Mutating a nanobody against a Vibrio DUF3019 protein

The target is a DUF3019 domain-containing protein from Vibrio: MTVPILLALFSLSGQGAVLDTPNYIVDIELHCAEGNVSCDNVTYKGVSKRSSNQIILKGHTLHRSCSDGKTPCQFVGYEFVNGKVQYRVFETGLLQVKNNHGVTLIEEQGQWNYDSTSGKE

The starting nanobody, numbered sequentially along its chain, is: EVQLQESGGGLVQAGGSLRLSCAASGSLDNVLLMGWYRQAPGKQREVVAVIFSSGLPAYVDSVKGRFTISRDNAKNTVYLQMNSLKPEDTAVYYCNVALNVDRVRSEWGKGTLVTVSS

A model of the two together, with the target as the first chain:
């Protein structure tokens, strides 16, 4: 599978993509040069639909390893850590949150929205 | 410190429209998002719409296609255009700003009441 079109939508100018799940709104912003294989400066902005909770995390692109076990190959999404809690946002639109015991706290399929003309200044 | 002042609430018949405004003042450096929440009697405060610093908006399903959030950066004002209002939209509407100063903080307005009569 080729690298998905989503990489082209995450520009250095703060353009982002929004994942809309049943219970969450998630904004993903990459702060790396376009064309990089990976990025270690990704911002997760999460808004709960059922409470007033908001969370901001820093993270990185997530890749499967190449056959050598070391080189990042297939982009699969983003990963963030909040203390002992792991957040993953997959390019397929799956939001997954697990605690340090491997218990899934959140797992929701969402739909990406990344139309740069939808906001106004 | 940020202060938020909502306006534009009121009584409107079902099917009608209202436009809420929220003027923000104070230090607005490091704004992460601005948004509108609402709280009906006996219910938790819930998100209605947000606009991220990227300019991208997002909405809860119950208001998609009826409500539009926008921001005027020159005036530090966020708006919520509410069309096709339903009695279920009756609530106090709160403006919210999320800031990243030394940690994420939410600042809230005092609220503006929207009543939608059948």
């Amino acid at each position: 599978m080729t690298v998905p079109i989503l990489l082209a939508l995450f520009s250095l100018s703060g353009q982002g993509a929004v994942l809309d799940t049943p219970n969450y709104i998630v904004d993903i912003e990459l702060h790396c040069a376009e064309g990089n294989v990976s990025c270690d400066n990704v911002t997760y902005k999460g808004v709960s639909k059922r409470s007033s909770n908001q969370i901001i995390l820093k993270g990185h692109t997530l890749h499967r390893s190449c056959s050598d076990g070391k080189t990042p190959c297939q982009f699969v999404g983003y990963e963030f850590v909040n203390g002992k809690v792991q957040y993953r946002v997959f390019e397929t639109g799956l939001l997954q949150v697990k605690n340090n015991h491997g218990v899934t706290l959140i797992e929701e399929q969402g739909q990406w929205n990344y139309d740069s003309t939808s906001g106004k200044e | 410190e940020v202060q938020l002042q909502e306006s534009g609430g009121g009584l409107v018949q079902a099917g009608g429209s209202l436009r809420l405004s929220c003027a923000a003042s104070g230090s607005l450096d490091n704004v992460l998002l601005m948004g509108w929440y609402r709280q009906a009697p006996g219910k938790q405060r819930e998100v209605v719409a947000v606009i991220f610093s990227s300019g991208l908006p997002a909405y809860v399903d119950s208001v998609k296609g009826r409500f539009t959030i926008s921001r005027d950066n020159a005036k530090n004002t966020v708006y919520l255009q509410m069309n096709s209002l339903k009695p279920e939209d009756t609530a106090v509407y709160y403006c919210n700003v999320a800031l990243n100063v030394d940690r994420v903080r939410s600042e809230w307005g005092k609220g503006t009441l929207v009543t939608v009569s059948s």

All structures and binding outcomes here are computed predictions, not measurements.

We begin with the starting nanobody as the reference, the design to beat, and mutate its alanine 58 to isoleucine. Ala58 sits in CDR2, against target Ile25. The mutation is predicted to compromise affinity severely. No reliable bound arrangement emerges, perhaps because a branched side chain needs more room than this spot offers. We keep alanine.

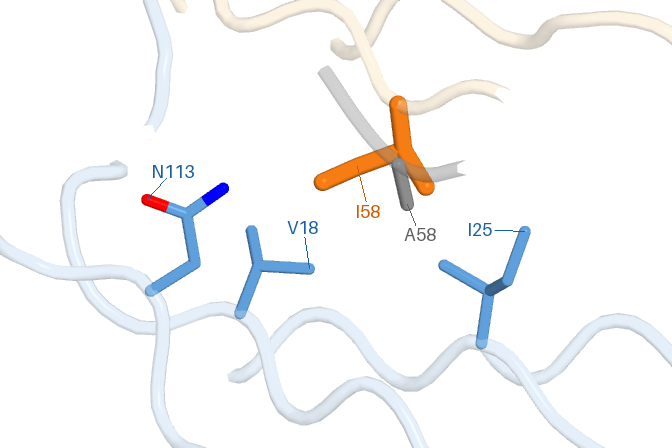
Alanine 58 to isoleucine near target Val18, Ile25 and Asn113, with the old side chain gray, the new one orange and target residues blue. Here and below, any dashes link polar atoms that lie close in one sampled model; the description keeps to bonds found in a majority of the models.

The next mutant takes alanine 98 to leucine and valine 104 to isoleucine, both in CDR3. Ala98 only grazes target Gln54, while Val104 rests on target Ile56. This variant is predicted to bind more tightly than the reference, and replaces it. Leu98 reaches both Gln54 and Ile56, Ile104 stays on Ile56, and binder Leu56 picks up target Asp115. The larger nonpolar side chains probably cover Ile56 better, though we cannot divide the credit between them.

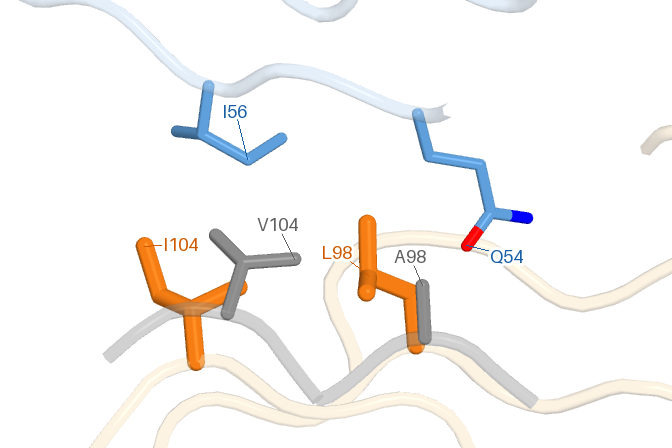
Alanine 98 to leucine and valine 104 to isoleucine, with target Gln54 and Ile56.

Now we change binder alanine 58, the neighbour of target Ile25, to arginine. The predicted hold on the target is far looser, and no convincing complex forms. A long, charged side chain seems ill suited to a close nonpolar contact, so Ala58 stays.

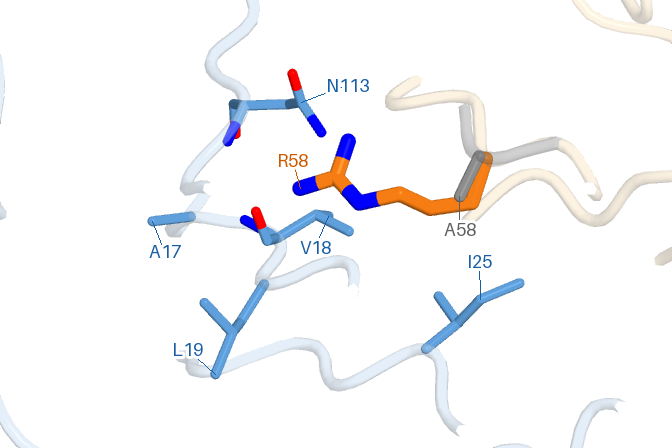
Alanine 58 to arginine, laid onto the earlier design's pose, with target Ala17, Val18, Leu19, Ile25 and Asn113.

Consider leucine 33 to alanine, in CDR1. Leu33 makes only glancing contact with target Val47 and Gln54. The modelled result is a large loss of binding, with no dependable placement on the target. Such light contacts do not explain this; the leucine may support the shape of the nanobody's own binding face. We retain it.

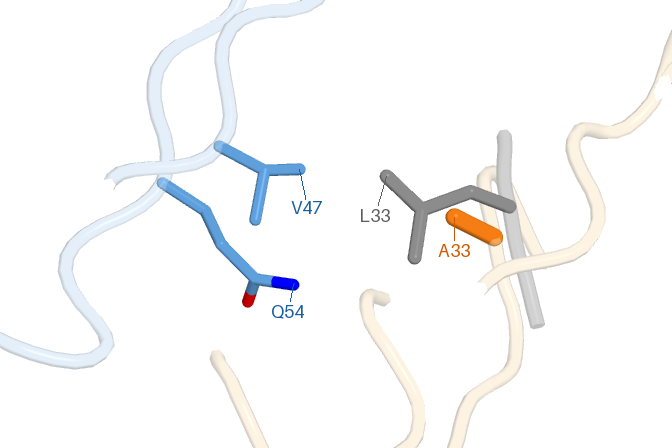
Leucine 33 to alanine, with target Val47 and Gln54.

Alanine 58 to isoleucine comes up again, now with Leu98 and Ile104 in the binder and Ala58 still against target Ile25. The mutation sharply compromises predicted affinity and is discarded. Once more the complex is uncertain. Isoleucine and arginine differ in chemistry but are both bigger than alanine, which points to size as the problem.

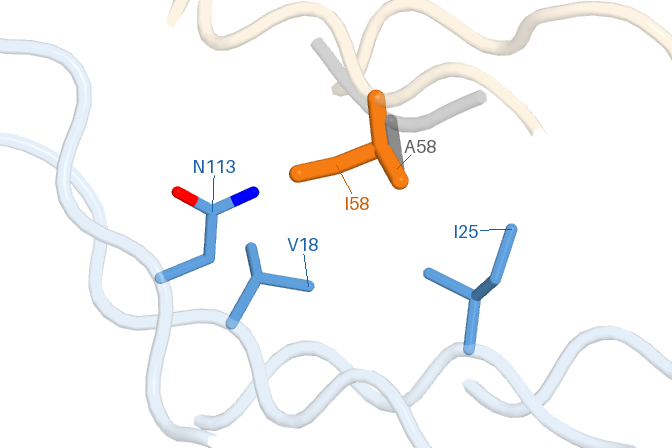
Alanine 58 to isoleucine, with target Val18, Ile25 and Asn113.

In CDR2 we next take glycine 55 to arginine and proline 57 to isoleucine. Neither old residue has a steady contact with the target. This mutant is expected to bind more tightly, and becomes the reference. Ile57 lies against target Thr117 and Ser118, while Arg55 just brushes Thr117. Binder Ser54 gains a hydrogen bond to target Asp27, and the backbone of binder Leu32 loses one to target Lys45. The added contact surface may be responsible, as may a loop reshaped by replacing both glycine and proline.

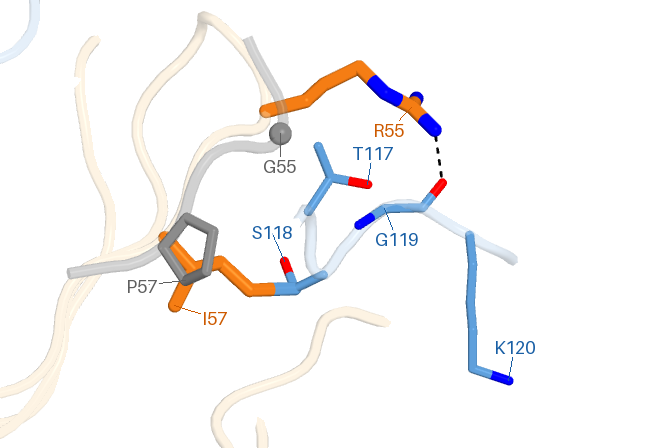
Glycine 55 to arginine and proline 57 to isoleucine, with target Thr117, Ser118, Gly119 and Lys120.

We then change binder isoleucine 57, which lies on target Thr117 and Ser118, to threonine. The computed hold is looser, so Ile57 remains. Thr57 makes no lasting contact, binder Ser54 loses target Asp27 and Glu29, and binder Phe52 loses target Val47. New backbone hydrogen bonds from binder Leu32 and Arg45 to target Lys45 and Ser52, respectively, do not compensate. A smaller, more polar residue apparently seats CDR2 less well.

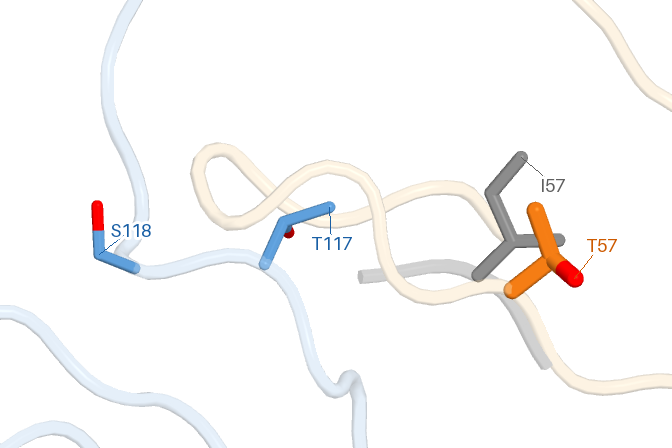
Isoleucine 57 to threonine, with target Thr117 and Ser118.

Take leucine 32 to phenylalanine together with leucine 98 to glutamate. Both binder leucines touch target Ile56, with Leu32 in CDR1 also meeting Lys45 and Leu98 meeting Gln54. The modelling suggests that the pair greatly loosens binding, and we drop it. No trustworthy complex results. Placing a negative charge against nonpolar Ile56 is a plausible cause, but this mutant cannot separate the two mutations.

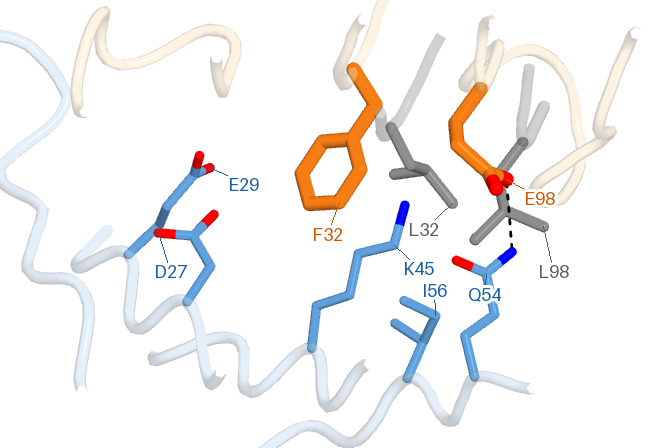
Leucine 32 to phenylalanine and leucine 98 to glutamate, with target Asp27, Glu29, Lys45, Gln54 and Ile56.

The next pair is arginine 55 to glycine and aspartate 102 to asparagine. Binder Arg55 skims target Thr117, and Asp102 in CDR3 has no steady partner. These mutations leave predicted affinity about the same, and the reference stands. Gly55 also skims Thr117, and Asn102 remains unengaged. This suggests that the earlier CDR2 gain owes more to Ile57 than to Arg55.

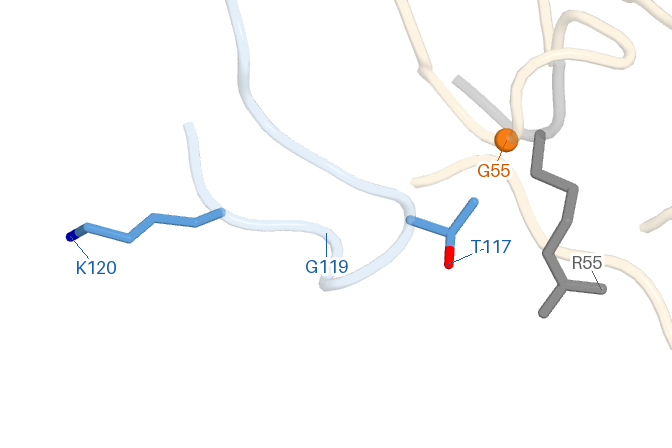
Arginine 55 to glycine, with target Thr117, Gly119 and Lys120.

Now we mutate serine 54 to lysine. Binder Ser54 hydrogen bonds to target Asp27 and touches Glu29. The variant is predicted to bind less tightly and is not kept. Lys54 engages neither acid, although the Leu32 backbone regains its bond to target Lys45. Opposite charges do not guarantee a salt bridge: the short hydroxyl probably fits a geometry that the long lysine cannot.

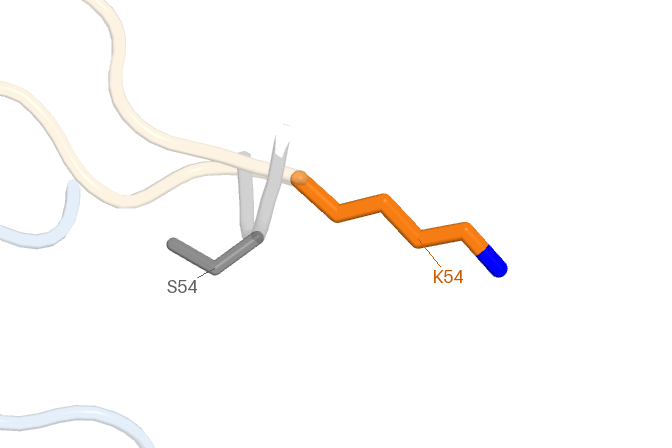
Serine 54 to lysine, with the old binder laid onto the new pose and no target residue near enough to draw.

Next comes leucine 56 to arginine, in CDR2. Binder Leu56 lies along target Gly16, Ala17 and Val18. The predicted hold is tighter, and this mutant becomes the reference. Arg56 preserves those contacts, adds a salt bridge to target Asp27, and hydrogen bonds to the backbone of target Gly14 and Ile28. Binder Val47 also gains a backbone-to-backbone bond with target Lys49. Arginine likely suits the site because its hydrocarbon stem does the leucine's job while its charged tip reaches polar partners.

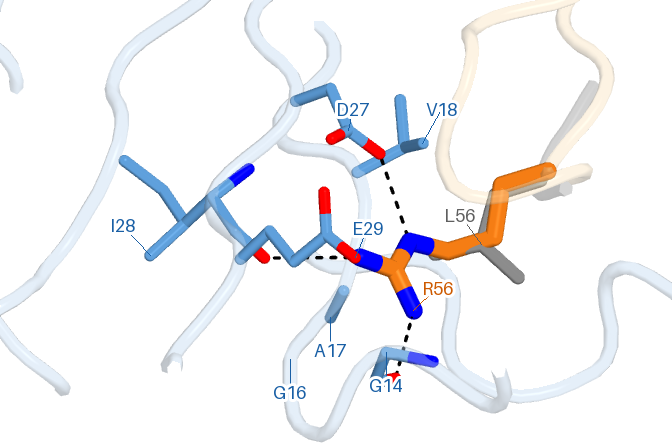
Leucine 56 to arginine, with target Gly14, Gly16, Ala17, Val18, Asp27, Ile28 and Glu29.

We turn to isoleucine 57 to methionine. In the current reference, binder Ile57 only brushes target Gly119. The modelled complex suggests essentially unchanged binding, so we keep isoleucine. Met57 brushes target Ser116 instead, and binder Tyr37 gains contact with target Ser52. Either sizeable nonpolar residue seems adequate here, though their sparse contacts do not show why.

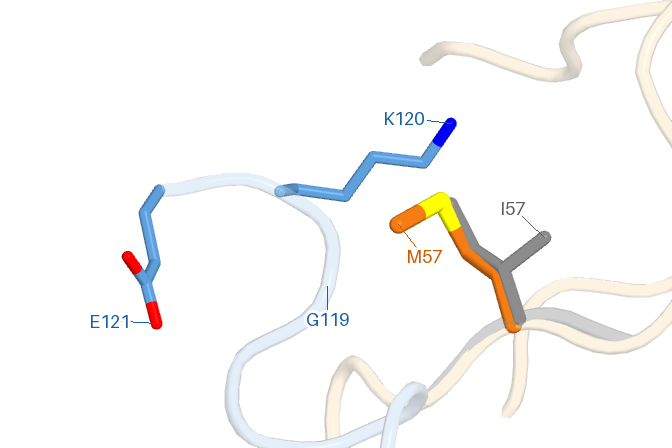
Isoleucine 57 to methionine, with target Gly119, Lys120 and Glu121.

Another mutant combines leucine 33 to isoleucine with serine 106 to glycine. Binder Leu33 lightly touches target Val47 and Gln54, and Ser106 in CDR3 hydrogen bonds to Gln54. The pair spares predicted affinity without improving it, and is not carried forward. Ile33 settles against target Lys45, Val47 and Ile56, and binder Arg55 and Ile57 engage target Ser118. However, both position 106 and binder Tyr37 lose their hydrogen bonds to Gln54, and Ile104 leaves Ile56. Gains and losses may simply cancel.

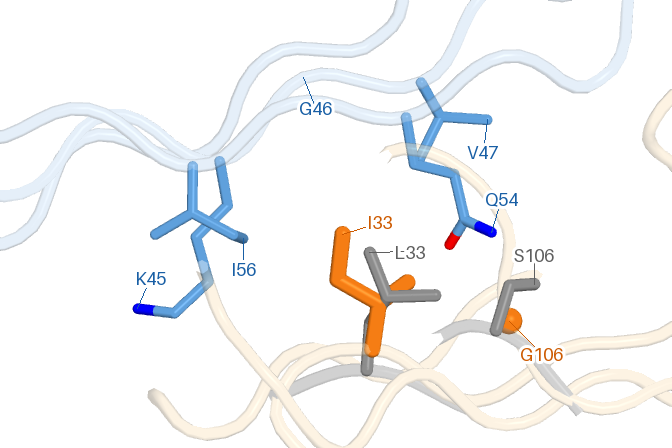
Leucine 33 to isoleucine and serine 106 to glycine, with target Lys45, Gly46, Val47, Gln54 and Ile56.

Now take leucine 32 to isoleucine and phenylalanine 52 to leucine. Binder Leu32 touches target Ile56, while Phe52 in CDR2 spans target Val18, Ile25, Asp27, Lys45 and Val47. This variant is expected to bind less tightly, and the reference stays. Leu52 no longer lies against Lys45 or Val47, although both new residues make backbone hydrogen bonds to Lys45 and Ile32 touches it and Ile56. Binder Leu33 and Arg45 gain contacts, but Ser53 loses its bond to Lys45 and Ser54 loses Asp27 and Glu29. Losing the broad aromatic ring is a likely cause, though it is not tested alone.

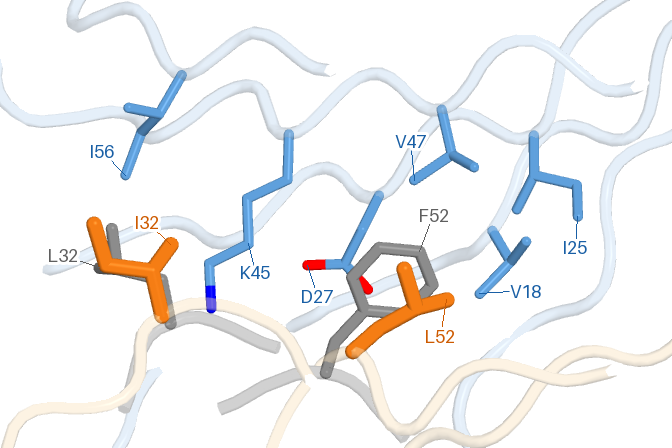
Leucine 32 to isoleucine and phenylalanine 52 to leucine, with target Val18, Ile25, Asp27, Lys45, Val47 and Ile56.

We next change arginine 56 to valine. Binder Arg56 covers target Gly16 through Val18, pairs with Asp27 and bonds to the Gly14 and Ile28 backbone. The computed hold is much looser, so arginine stays. Val56 retains only Gly16 and Val18, and the backbone bond between binder Val47 and target Lys49 disappears. Valine seems to offer neither the reach of leucine nor the polar tip of arginine.

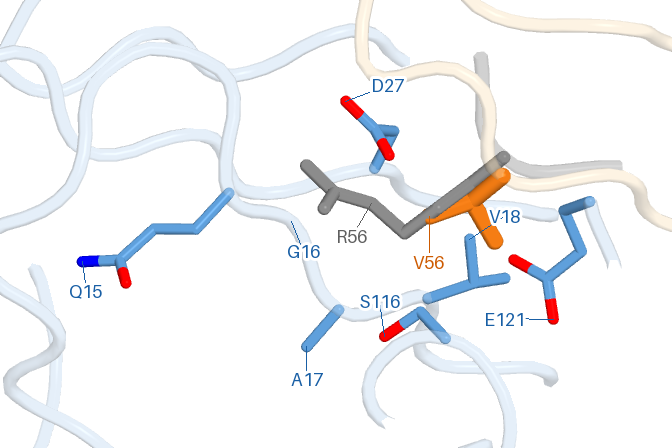
Arginine 56 to valine, with target Gln15, Gly16, Ala17, Val18, Asp27, Ser116 and Glu121.

Consider leucine 32 to tyrosine, where the binder's leucine rests on target Ile56. The modelled complex suggests about the same binding, and Leu32 is retained. Tyr32 keeps Ile56 and adds contact with target Lys45. An aromatic ring evidently fits, which makes Glu98 the stronger suspect in the earlier mutant carrying Phe32.

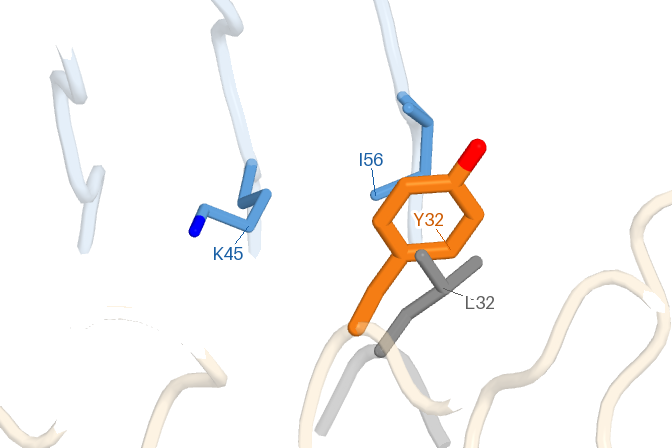
Leucine 32 to tyrosine, with target Lys45 and Ile56.

The next mutant takes serine 53 to isoleucine and asparagine 96 to aspartate. Ser53 in CDR2 hydrogen bonds to target Lys45, and Asn96 in CDR3 to target Gln54. Together the mutations severely compromise predicted affinity, and neither is adopted. The binder finds no credible position on the target. Isoleucine removes a hydroxyl, and aspartate replaces a hydrogen bond donor with a negative charge; either could be responsible.

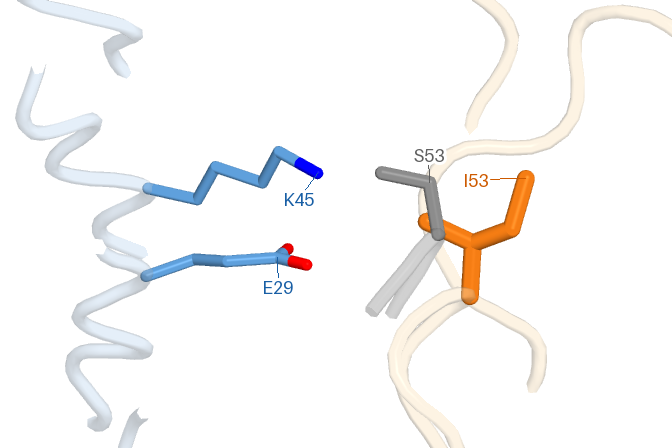
Serine 53 to isoleucine, with target Glu29 and Lys45.

We also try arginine 55 to tyrosine with arginine 56 to leucine. Binder Arg55 now touches target Leu12, and Arg56 has its contacts with target Gly14, Gly16 through Val18, Asp27 and Ile28. This variant is predicted to bind far less tightly and is rejected. Its bound arrangement is unresolved. Leucine cannot make the polar bonds of Arg56, but earlier designs with Leu56 do form modelled complexes, so Tyr55 or the combination probably contributes.

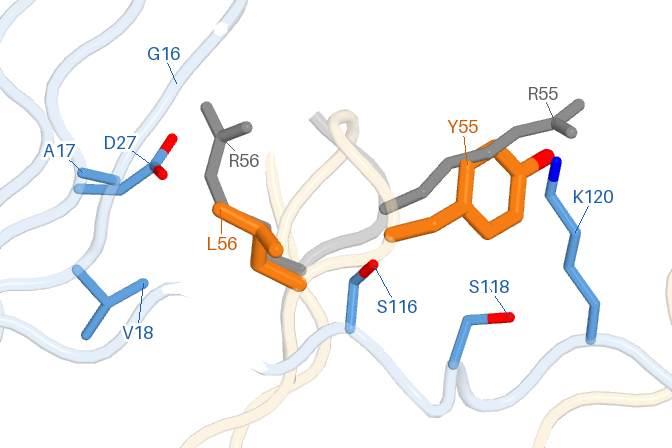
Arginine 55 to tyrosine and arginine 56 to leucine, with target Gly16, Ala17, Val18, Asp27, Ser116, Ser118 and Lys120.

The best design overall carries Arg55, Arg56, Ile57, Leu98 and Ile104, and is predicted to bind far better than the start, with a confidently modelled interface. Its sequence is: EVQLQESGGGLVQAGGSLRLSCAASGSLDNVLLMGWYRQAPGKQREVVAVIFSSRRIAYVDSVKGRFTISRDNAKNTVYLQMNSLKPEDTAVYYCNVLLNVDRIRSEWGKGTLVTVSS

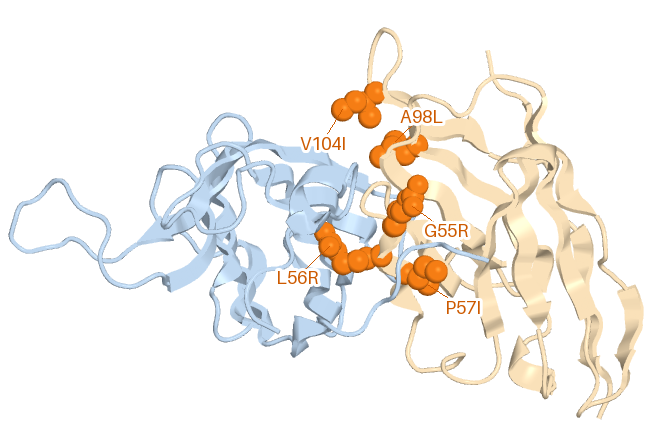
The whole final complex, with the target pale blue, the binder pale orange and side chains that differ from the start as orange spheres.

For this target, the predictions favor a CDR2 that combines nonpolar coverage with well-placed polar groups. They favor arginine at binder position 56, lying along target Gly16 to Val18 and reaching Asp27, and a small alanine at 58 against target Ile25. Serine suits 54, isoleucine or methionine suits 57, and 55 accepts arginine or glycine. Phe52 and Ser53 appear worth keeping, although each is changed only in a pair.

Around target Ile56, the predictions favor nonpolar bulk from binder Leu98 and Ile104, with leucine or tyrosine at 32 and a large aliphatic residue at 33. Binder Tyr37, Asn96 and Ser106 supply neutral hydrogen bonds to target Gln54. The framework also takes part, with binder Val47 and Val60 on target Lys49, Trp108 on target Ser52 and Lys64 paired with target Asp20, but these positions are untested.

The predictions argue against enlarging binder position 58, shrinking 33, or placing valine at 56, threonine at 57 or lysine at 54. On the weaker evidence of paired mutations, they also discourage tyrosine at 55 and a negative charge at 96 or 98.